Interviewer: The target is thioredoxin from Terrisporobacter sp.: MAKILNDSEFYRGIKDVDKLTVIDFFAVWCGPCKMLTPIFESLSKEMITEVTFGKIDIDRSFEIAEAYEIVSVPTMVMFRNGVEVDRIVGFVPKDQIKSKIKAHL

The starting nanobody, numbered sequentially along its chain, is: EVQLVESGGGLVQPGGSLRLSCAASGFTFSSYEMSWVRQAPGKGLEWVSYISAPDGTTNYADSVKGRFTISRDNSKNTLYLQMNSLRAEDTASYYCAREPTSIYDRPVWGQGTLVTVSS

In silico complex, binder last:
Amino acid sequence: MAKILNDSEFYRGIKDVDKLTVIDFFAVWCGPCKMLTPIFESLSKEMITEVTFGKIDIDRSFEIAEAYEIVSVPTMVMFRNGVEVDRIVGFVPKDQIKSKIKAHL
Amino acid sequence: EVQLVESGGGLVQPGGSLRLSCAASGFTFSSYEMSWVRQAPGKGLEWVSYISAPDGTTNYADSVKGRFTISRDNSKNTLYLQMNSLRAEDTASYYCAREPTSIYDRPVWGQGTLVTVSS
């Protein structure tokens, strides 16, 4: 299940974690983010054993958004062992997200 | 000045069709992602459909998928929503929204056009 994380949950969730973690950076005013939400939830259920999914509200966690240079939403960032390994900027279809995630498994 | 002006709303019977238009001015229309958002009486906002720039991917809320089609004509600076098989629950004010290109901006809204689906 994709949880909206606070700052400590975010850093704890990616620190020294070998399991691939995908974080959806979003905002409540963002139309494409609203359209992405059900897709992200579907993926979180399909890939629950392989991937950890979480969400960051950029207006609640502005410093994290700045630290990872989030300049537009939605942006999905993929982490392994606390390090960004890839990102997807903007809305894309489910199959493209899934393919990109699988490339890092 | 950025302006979005919706038109095409009105009274229609269930099962009918309407086409909404949104005339955009004051910005480079083809560079912006656009949405249709509706608000039923006494309810919150519902994002209905999204289209990426310049003629990209579309997406729809499950409640309208298969019945509504978003499109854009960049040569006319116009966004469209074709609404077919209308139901009473589609009654709402429909708003055109220009999506921001960064987190330092916010959506721009039109004033809305009312769609009433009633026998």
């Amino acid at each position: 299940m994709a949880k909206i994380l606070n700052d400590s949950e975010f850093y704890r969730g990616i620190k020294d974690v070998d399991k691939l973690t995908v974080i959806d950076f979003f905002a409540v005013w963002c139309g494409p983010c609203k359209m992405l939400t059900p897709i992200f939830e579907s993926l979180s259920k399909e890939m629950i054993t392989e991937v950890t999914f979480g969400k960051i509200d950029i207006d609640r966690s502005f410093e994290i958004a700045e630290a990872y240079e989030i300049v537009s939403v939605p942006t999905m960032v993929m982490f392994r062992n606390g390090v960004e390994v890839d990102r997807i900027v903007g809305f894309v279809p489910k199959d493209q997200i899934k393919s990109k995630i699988k490339a890092h498994l | 000045e950025v302006q979005l002006v919706e038109s095409g709303g009105g009274l229609v019977q269930p099962g009918g069709s309407l086409r909404l238009s949104c005339a955009a001015s004051g910005f480079t229309f083809s560079s912006y992602e656009m949405s249709w958002v509706r608000q039923a009486p006494g309810k919150g906002l519902e994002w209905v459909s999204y289209i990426s720039a310049p003629d990209g991917t579309t997406n729809y809320a499950d409640s309208v998928k298969g019945r509504f089609t978003i499109s854009r004509d960049n040569s006319k600076n116009t966004l469209y929503l074709q609404m077919n098989s209308l139901r009473a629950e589609d009654t709402a004010s429909y708003y055109c929204a220009r999506e921001p290109t960064s987190i330092y901006d916010r959506p721009v809204w039109g004033q809305g056009t009312l769609v009433t689906v009633s026998s």

Designer: All structures and binding effects here are model predictions, so experiments might show something different.

Interviewer: The first trial swaps the binder's Ile103 to Gly, in CDR3. What happens?

Designer: It ranks far worse, with no reliable binding pose. Ile103 nestles against the target's Ile58, Val71, Ser72 and Val73, and forms a backbone-to-backbone hydrogen bond with Val71. Glycine removes the hydrophobic side chain and probably loosens the loop that presents that bond.

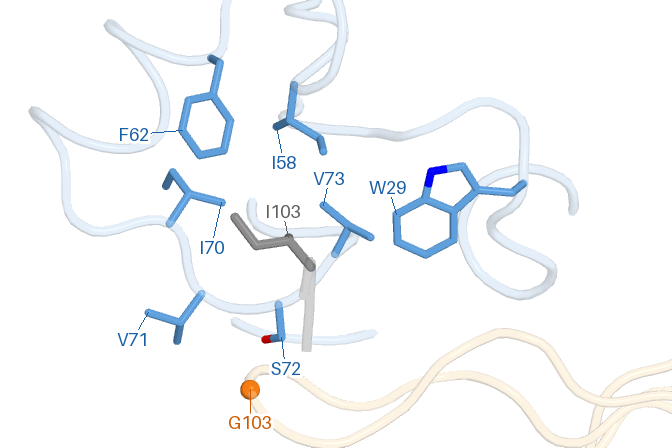
Ile103 to Gly, laid onto the earlier pose near the target's Ile58, Val71 and Val73, with the old side chain gray, the new residue orange and target residues blue. These views use one predicted model apiece and draw its polar contacts as dashes; a bond that most other predictions lack is treated as absent in the text.

Interviewer: What about Thr101 to Gln, in the same loop?

Designer: The modelled interaction gets stronger, and this becomes the current lead. Both residues only graze the target's Ser72, so the contacts don't explain the gain.

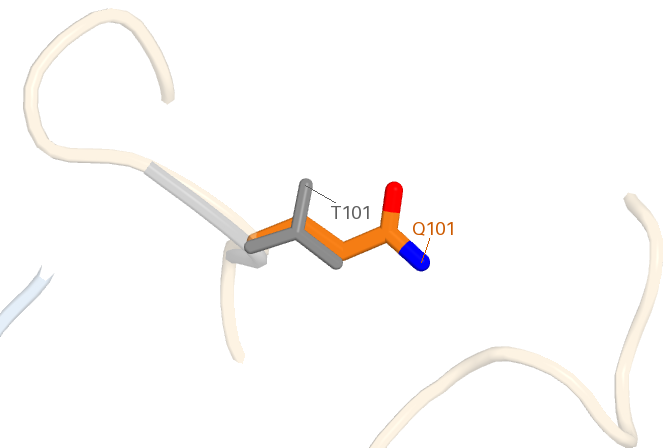
Thr101 to Gln, with no target residue close enough to draw.

Interviewer: Next come Tyr50 to Gln in CDR2 and Arg106 to Gly in CDR3, together.

Designer: The pair ranks far worse than the current lead, and the pose becomes uncertain. Tyr50 lays its ring against the target's Pro32, Met35 and Phe91, while Arg106 rests on Trp29 and forms a salt bridge with Asp59. Losing either the aromatic surface or the long, charged side chain could be responsible.

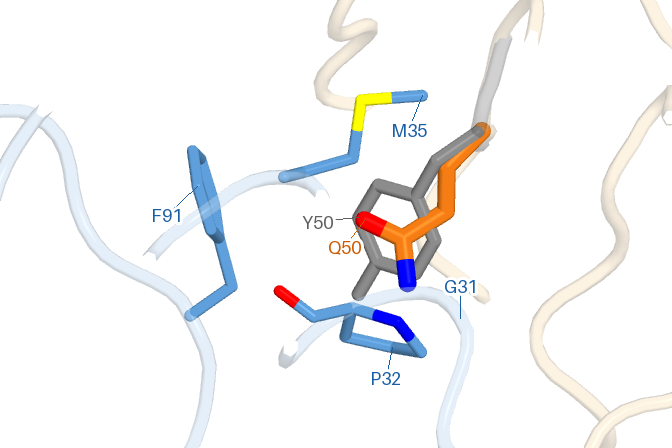
Tyr50 to Gln, laid onto the earlier pose beside the target's Pro32, Met35 and Phe91.

Interviewer: How does Ser31 to Ile fare, in CDR1?

Designer: It ranks about the same, so the current lead stays. Neither residue makes lasting contact with the target, which likely leaves the extra hydrophobic surface without a partner.

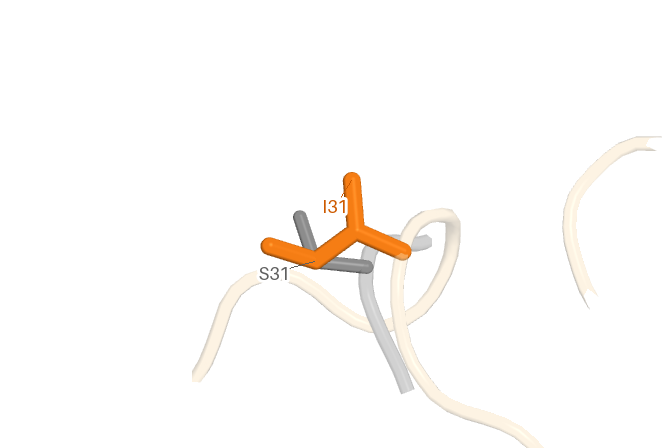
Ser31 to Ile, with no target residue within drawing range.

Interviewer: And Ile103 to Met?

Designer: The modelled interaction gets far weaker, and no dependable pose emerges. Methionine is hydrophobic too, but longer, unbranched and more flexible. That suggests the patch around the target's Ile58 and Val71 needs a particular shape as well as a nonpolar partner.

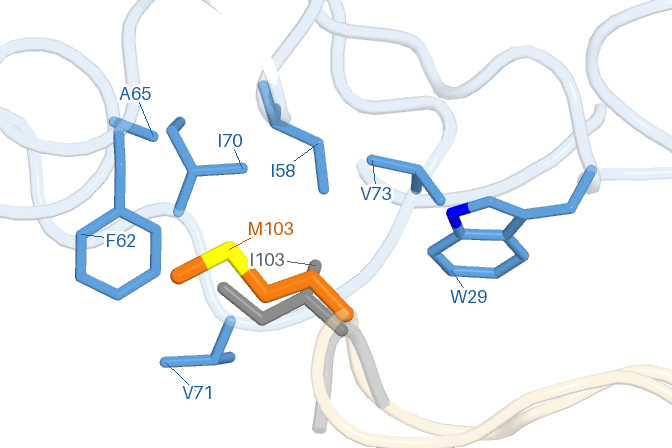
Ile103 to Met, among the target's Trp29, Ile58, Phe62, Val71 and Val73.

Interviewer: What does Glu33 to Val do, in CDR1?

Designer: It ranks worse and is dropped. Either residue just brushes the target's Pro32, but elsewhere the binder's Ile103 loses contact with the target's Val73. Glu33 may therefore help position CDR3 indirectly.

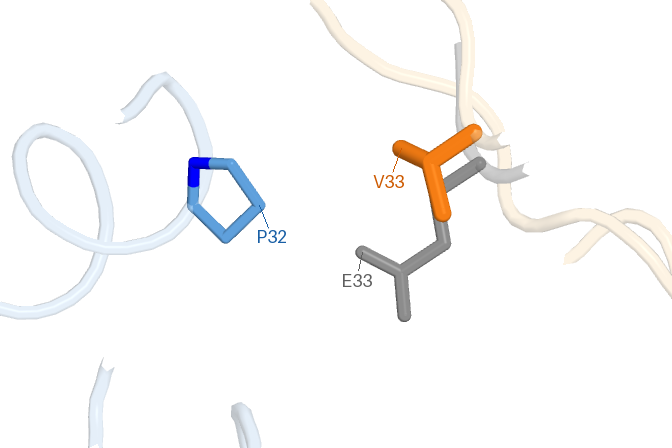
Glu33 to Val, beside the target's Pro32.

Interviewer: Suppose the swap is Ile103 to Trp.

Designer: That ranks far worse, leaving the binder's placement unresolved. The broad indole ring probably cannot settle where the compact isoleucine meets the target's Ile58 and Val71 to Val73, and it may push the backbone out of hydrogen-bonding range.

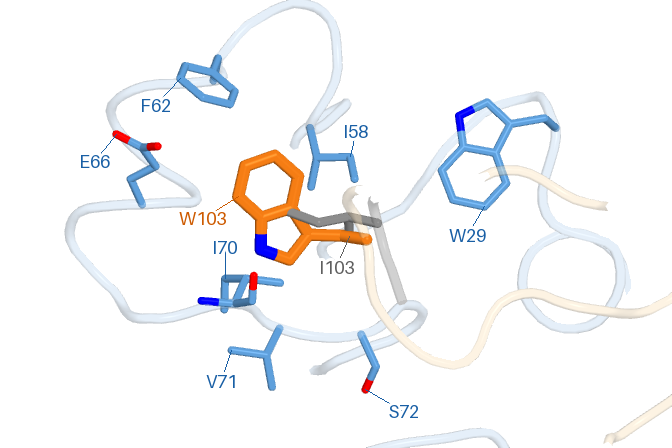
Ile103 to Trp, near the target's Trp29, Ile58, Phe62 and Val71.

Interviewer: Now Ser31 to Ile is combined with Pro54 to Gly, in CDR2.

Designer: The modelled interaction gets stronger, and both swaps enter the current lead. Neither position touches the target consistently, but the binder's Thr57 regains a contact with the target's Phe91 that the starting design had. Since Ile31 alone made little difference, Gly54 is the likelier cause, perhaps by letting CDR2 relax once the rigid proline is gone. It has no trial of its own, though.

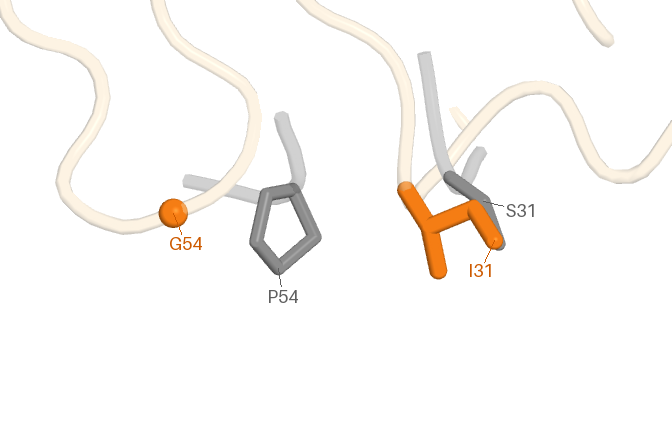
Ser31 to Ile and Pro54 to Gly, with no target residue near enough to show.

Interviewer: What comes of Gln101 to Glu with Arg106 to Ile?

Designer: Together they rank far worse, without a trustworthy pose. In the current lead, Gln101 skims the target's Ser72 and Arg106 leans on Trp29. The swaps add a negative charge and remove a positive one, which may be unfavorable near the target's Asp59, and isoleucine lacks arginine's reach. Their effects can't be separated.

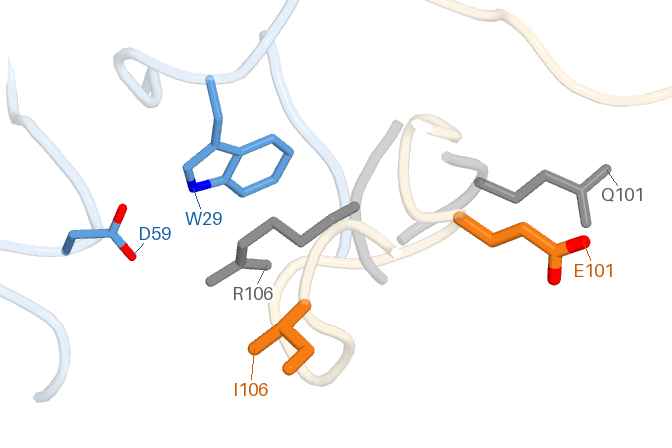
Gln101 to Glu and Arg106 to Ile, with the target's Trp29 and Asp59.

Interviewer: And Pro107 to Arg, further along CDR3?

Designer: The modelled interaction becomes far weaker, and the pose is in doubt. Pro107 sits against the target's Trp29. Proline rings pair well with aromatic faces and also restrain the backbone, and a flexible arginine probably gives up both advantages.

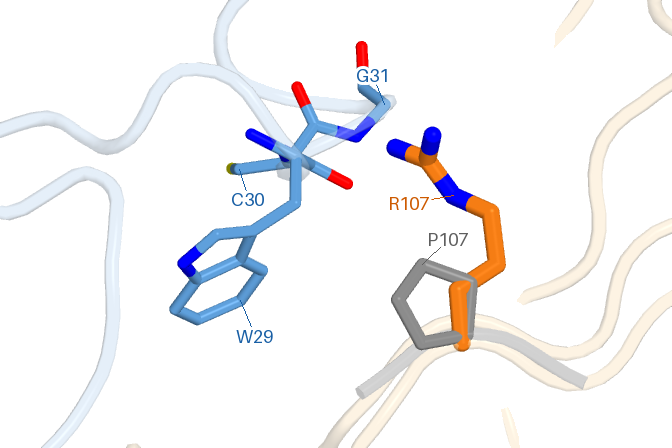
Pro107 to Arg, laid onto the earlier pose by the target's Trp29, Cys30 and Gly31.

Interviewer: Where does Ile103 to Val land?

Designer: It ranks worse, so isoleucine stays. Valine keeps the contacts with the target's Ile58, Val71 and Ser72, along with the backbone hydrogen bond, but no longer reaches Val73. It branches next to the backbone as isoleucine does, which may be why the pose survives here and not with glycine, methionine or tryptophan.

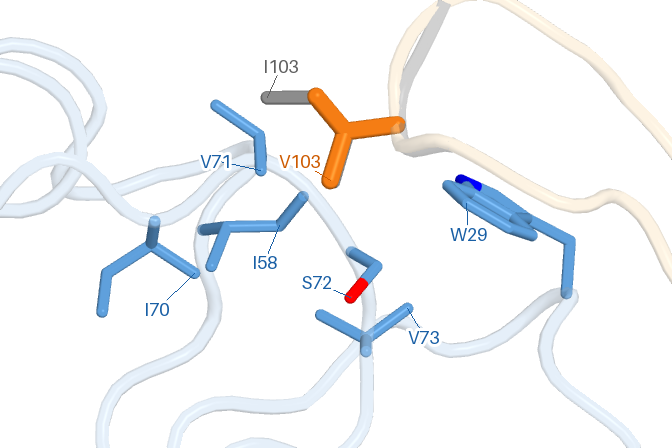
Ile103 to Val, facing the target's Ile58, Val71, Ser72 and Val73.

Interviewer: What about Thr57 to Ile, in CDR2?

Designer: This ranks better and becomes the current lead. Both residues lie against the target's Phe91 and Pro93. Isoleucine keeps threonine's branching but trades its hydroxyl for hydrocarbon, which plausibly suits those nonpolar rings.

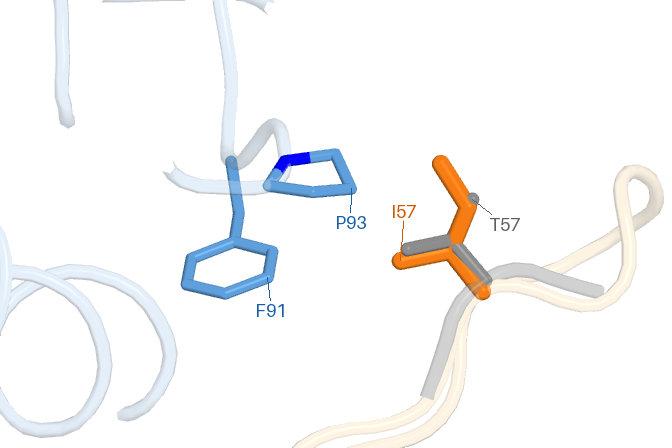
Thr57 to Ile, against the target's Phe91 and Pro93.

Interviewer: How does Pro107 to Ser do?

Designer: It ranks far worse, with no convincing placement on the target. Serine is small, so arginine's bulk and charge are unlikely to be the whole story at this position. What both lack is proline's ring, with its rigidity and its fit against the target's Trp29.

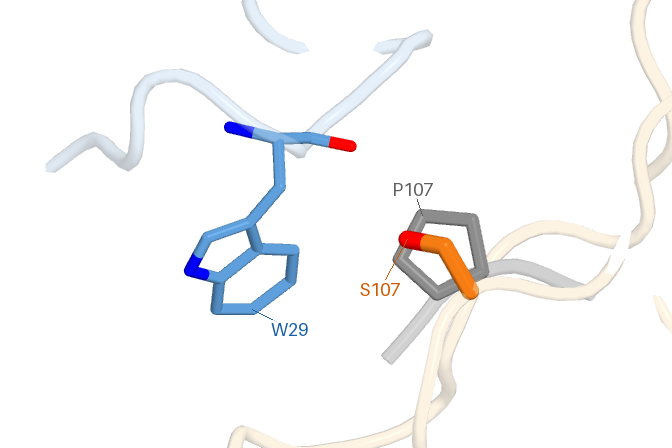
Pro107 to Ser, laid onto the earlier pose next to the target's Trp29.

Interviewer: Then Ile57 to Thr, paired with Asp105 to Arg in CDR3?

Designer: The modelled interaction gets weaker, and neither swap is kept. Thr57 still meets the target's Phe91 and Pro93, but restoring it undoes an earlier gain, which could account for the drop. Position 105 has only glancing contact with the target's Trp29 either way, so the effect of reversing its charge is unclear.

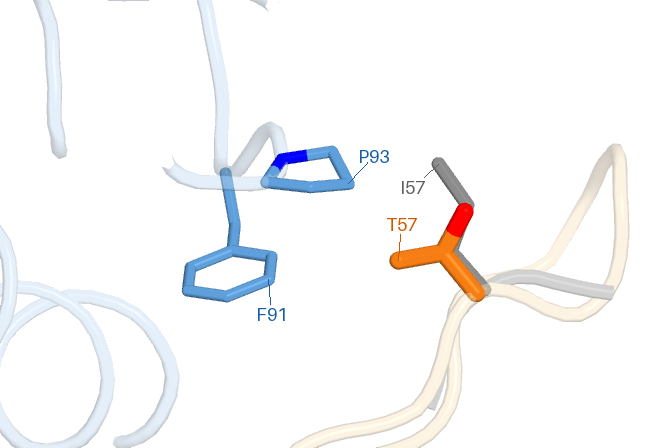
Ile57 to Thr, beside the target's Phe91 and Pro93.

Interviewer: What happens with Glu99 to Thr, in CDR3?

Designer: It ranks far worse, and the complex has no well-defined pose. Glu99 hydrogen-bonds to the backbone of the target's Gly31 and fits against Gly31 and Pro32. Threonine is shorter and uncharged, so it probably cannot make that bond.

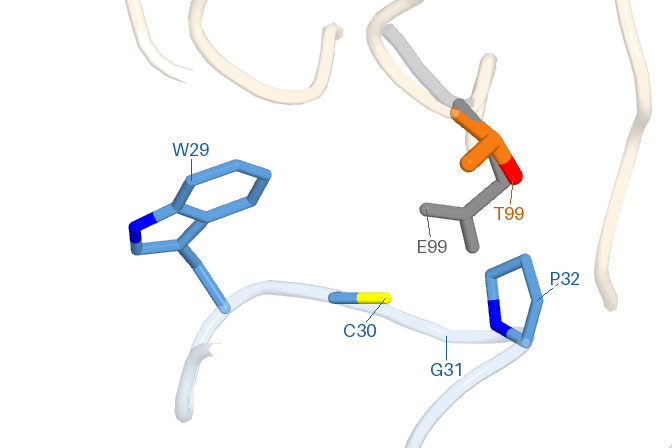
Glu99 to Thr, laid onto the earlier pose near the target's Trp29, Cys30, Gly31 and Pro32.

Interviewer: And Glu99 to Asp?

Designer: Here too the modelled interaction gets far weaker and the pose is unreliable. Aspartate keeps the carboxylate but is one carbon shorter. Charge alone is therefore not enough, and reaching the target's Gly31 backbone seems to take glutamate's length.

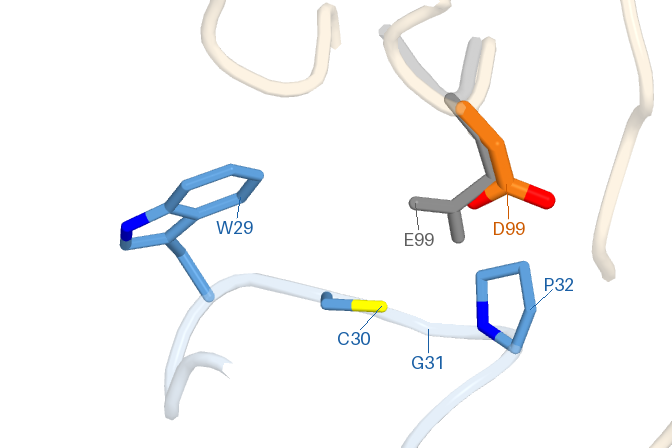
Glu99 to Asp, near the target's Trp29, Cys30, Gly31 and Pro32.

Interviewer: What does Ile57 to Tyr give?

Designer: A design that ranks far worse. Ile57 touches the target's Phe91 and Pro93, whereas tyrosine holds no persistent contact at all. Aromatic rings can stack, but this spot appears to suit a compact, branched side chain.

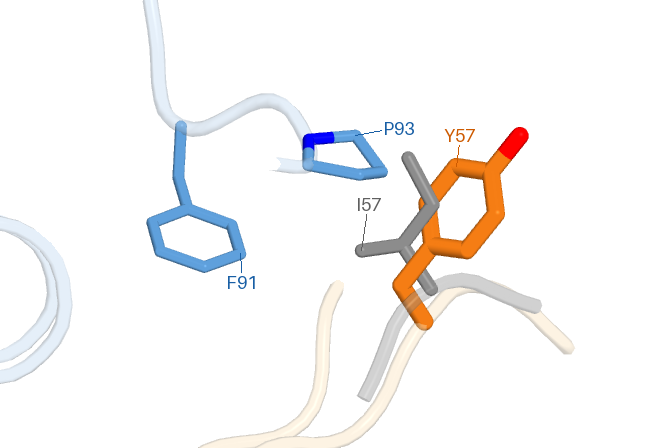
Ile57 to Tyr, with the target's Phe91 and Pro93.

Interviewer: Which design is best overall?

Designer: The one carrying Ser31 to Ile, Pro54 to Gly, Thr57 to Ile and Thr101 to Gln. It ranks far better than the start, and its interface is predicted with confidence.

Its sequence is: EVQLVESGGGLVQPGGSLRLSCAASGFTFSIYEMSWVRQAPGKGLEWVSYISAGDGITNYADSVKGRFTISRDNSKNTLYLQMNSLRAEDTASYYCAREPQSIYDRPVWGQGTLVTVSS

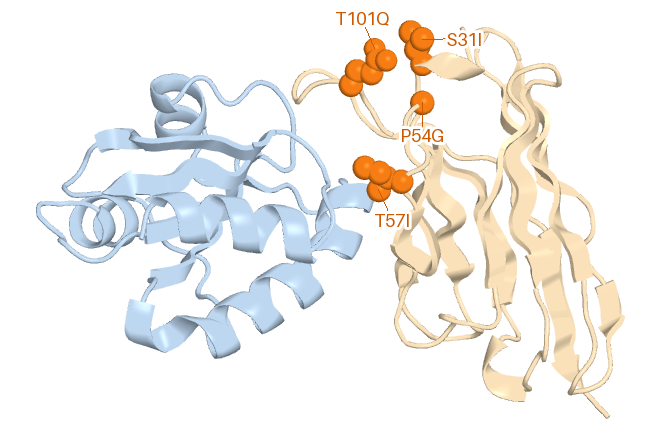
The whole final complex, with the target pale blue, the binder pale orange and the side chains that differ from the start as orange spheres.

Interviewer: So what does this target want from a binder?

Designer: In CDR3, the predictions favor isoleucine at 103 against the target's Ile58 and Val71 to Val73, with its backbone bonded to Val71. They favor glutamate at 99, long enough to reach the target's Gly31 backbone, and proline at 107 against Trp29. The binder's Pro100 and Arg106 also cover Trp29, and Arg106 pairs with the target's Asp59.

In CDR2, they favor a branched hydrophobic residue at 57, over the target's Phe91 and Pro93. The binder's Tyr50 and Asn59 meet the target's Met35 and Phe91, and framework Trp47 meets Gly31 and Lys34. Tyr50 and Arg106 look worth keeping, though neither is swapped alone. At the margins, Gln101 and probably Gly54 help.

The swaps to avoid, by these predictions, are those that resize Ile103, shorten Glu99, remove the Pro107 ring, replace Glu33 with valine or put a bulky tyrosine at 57.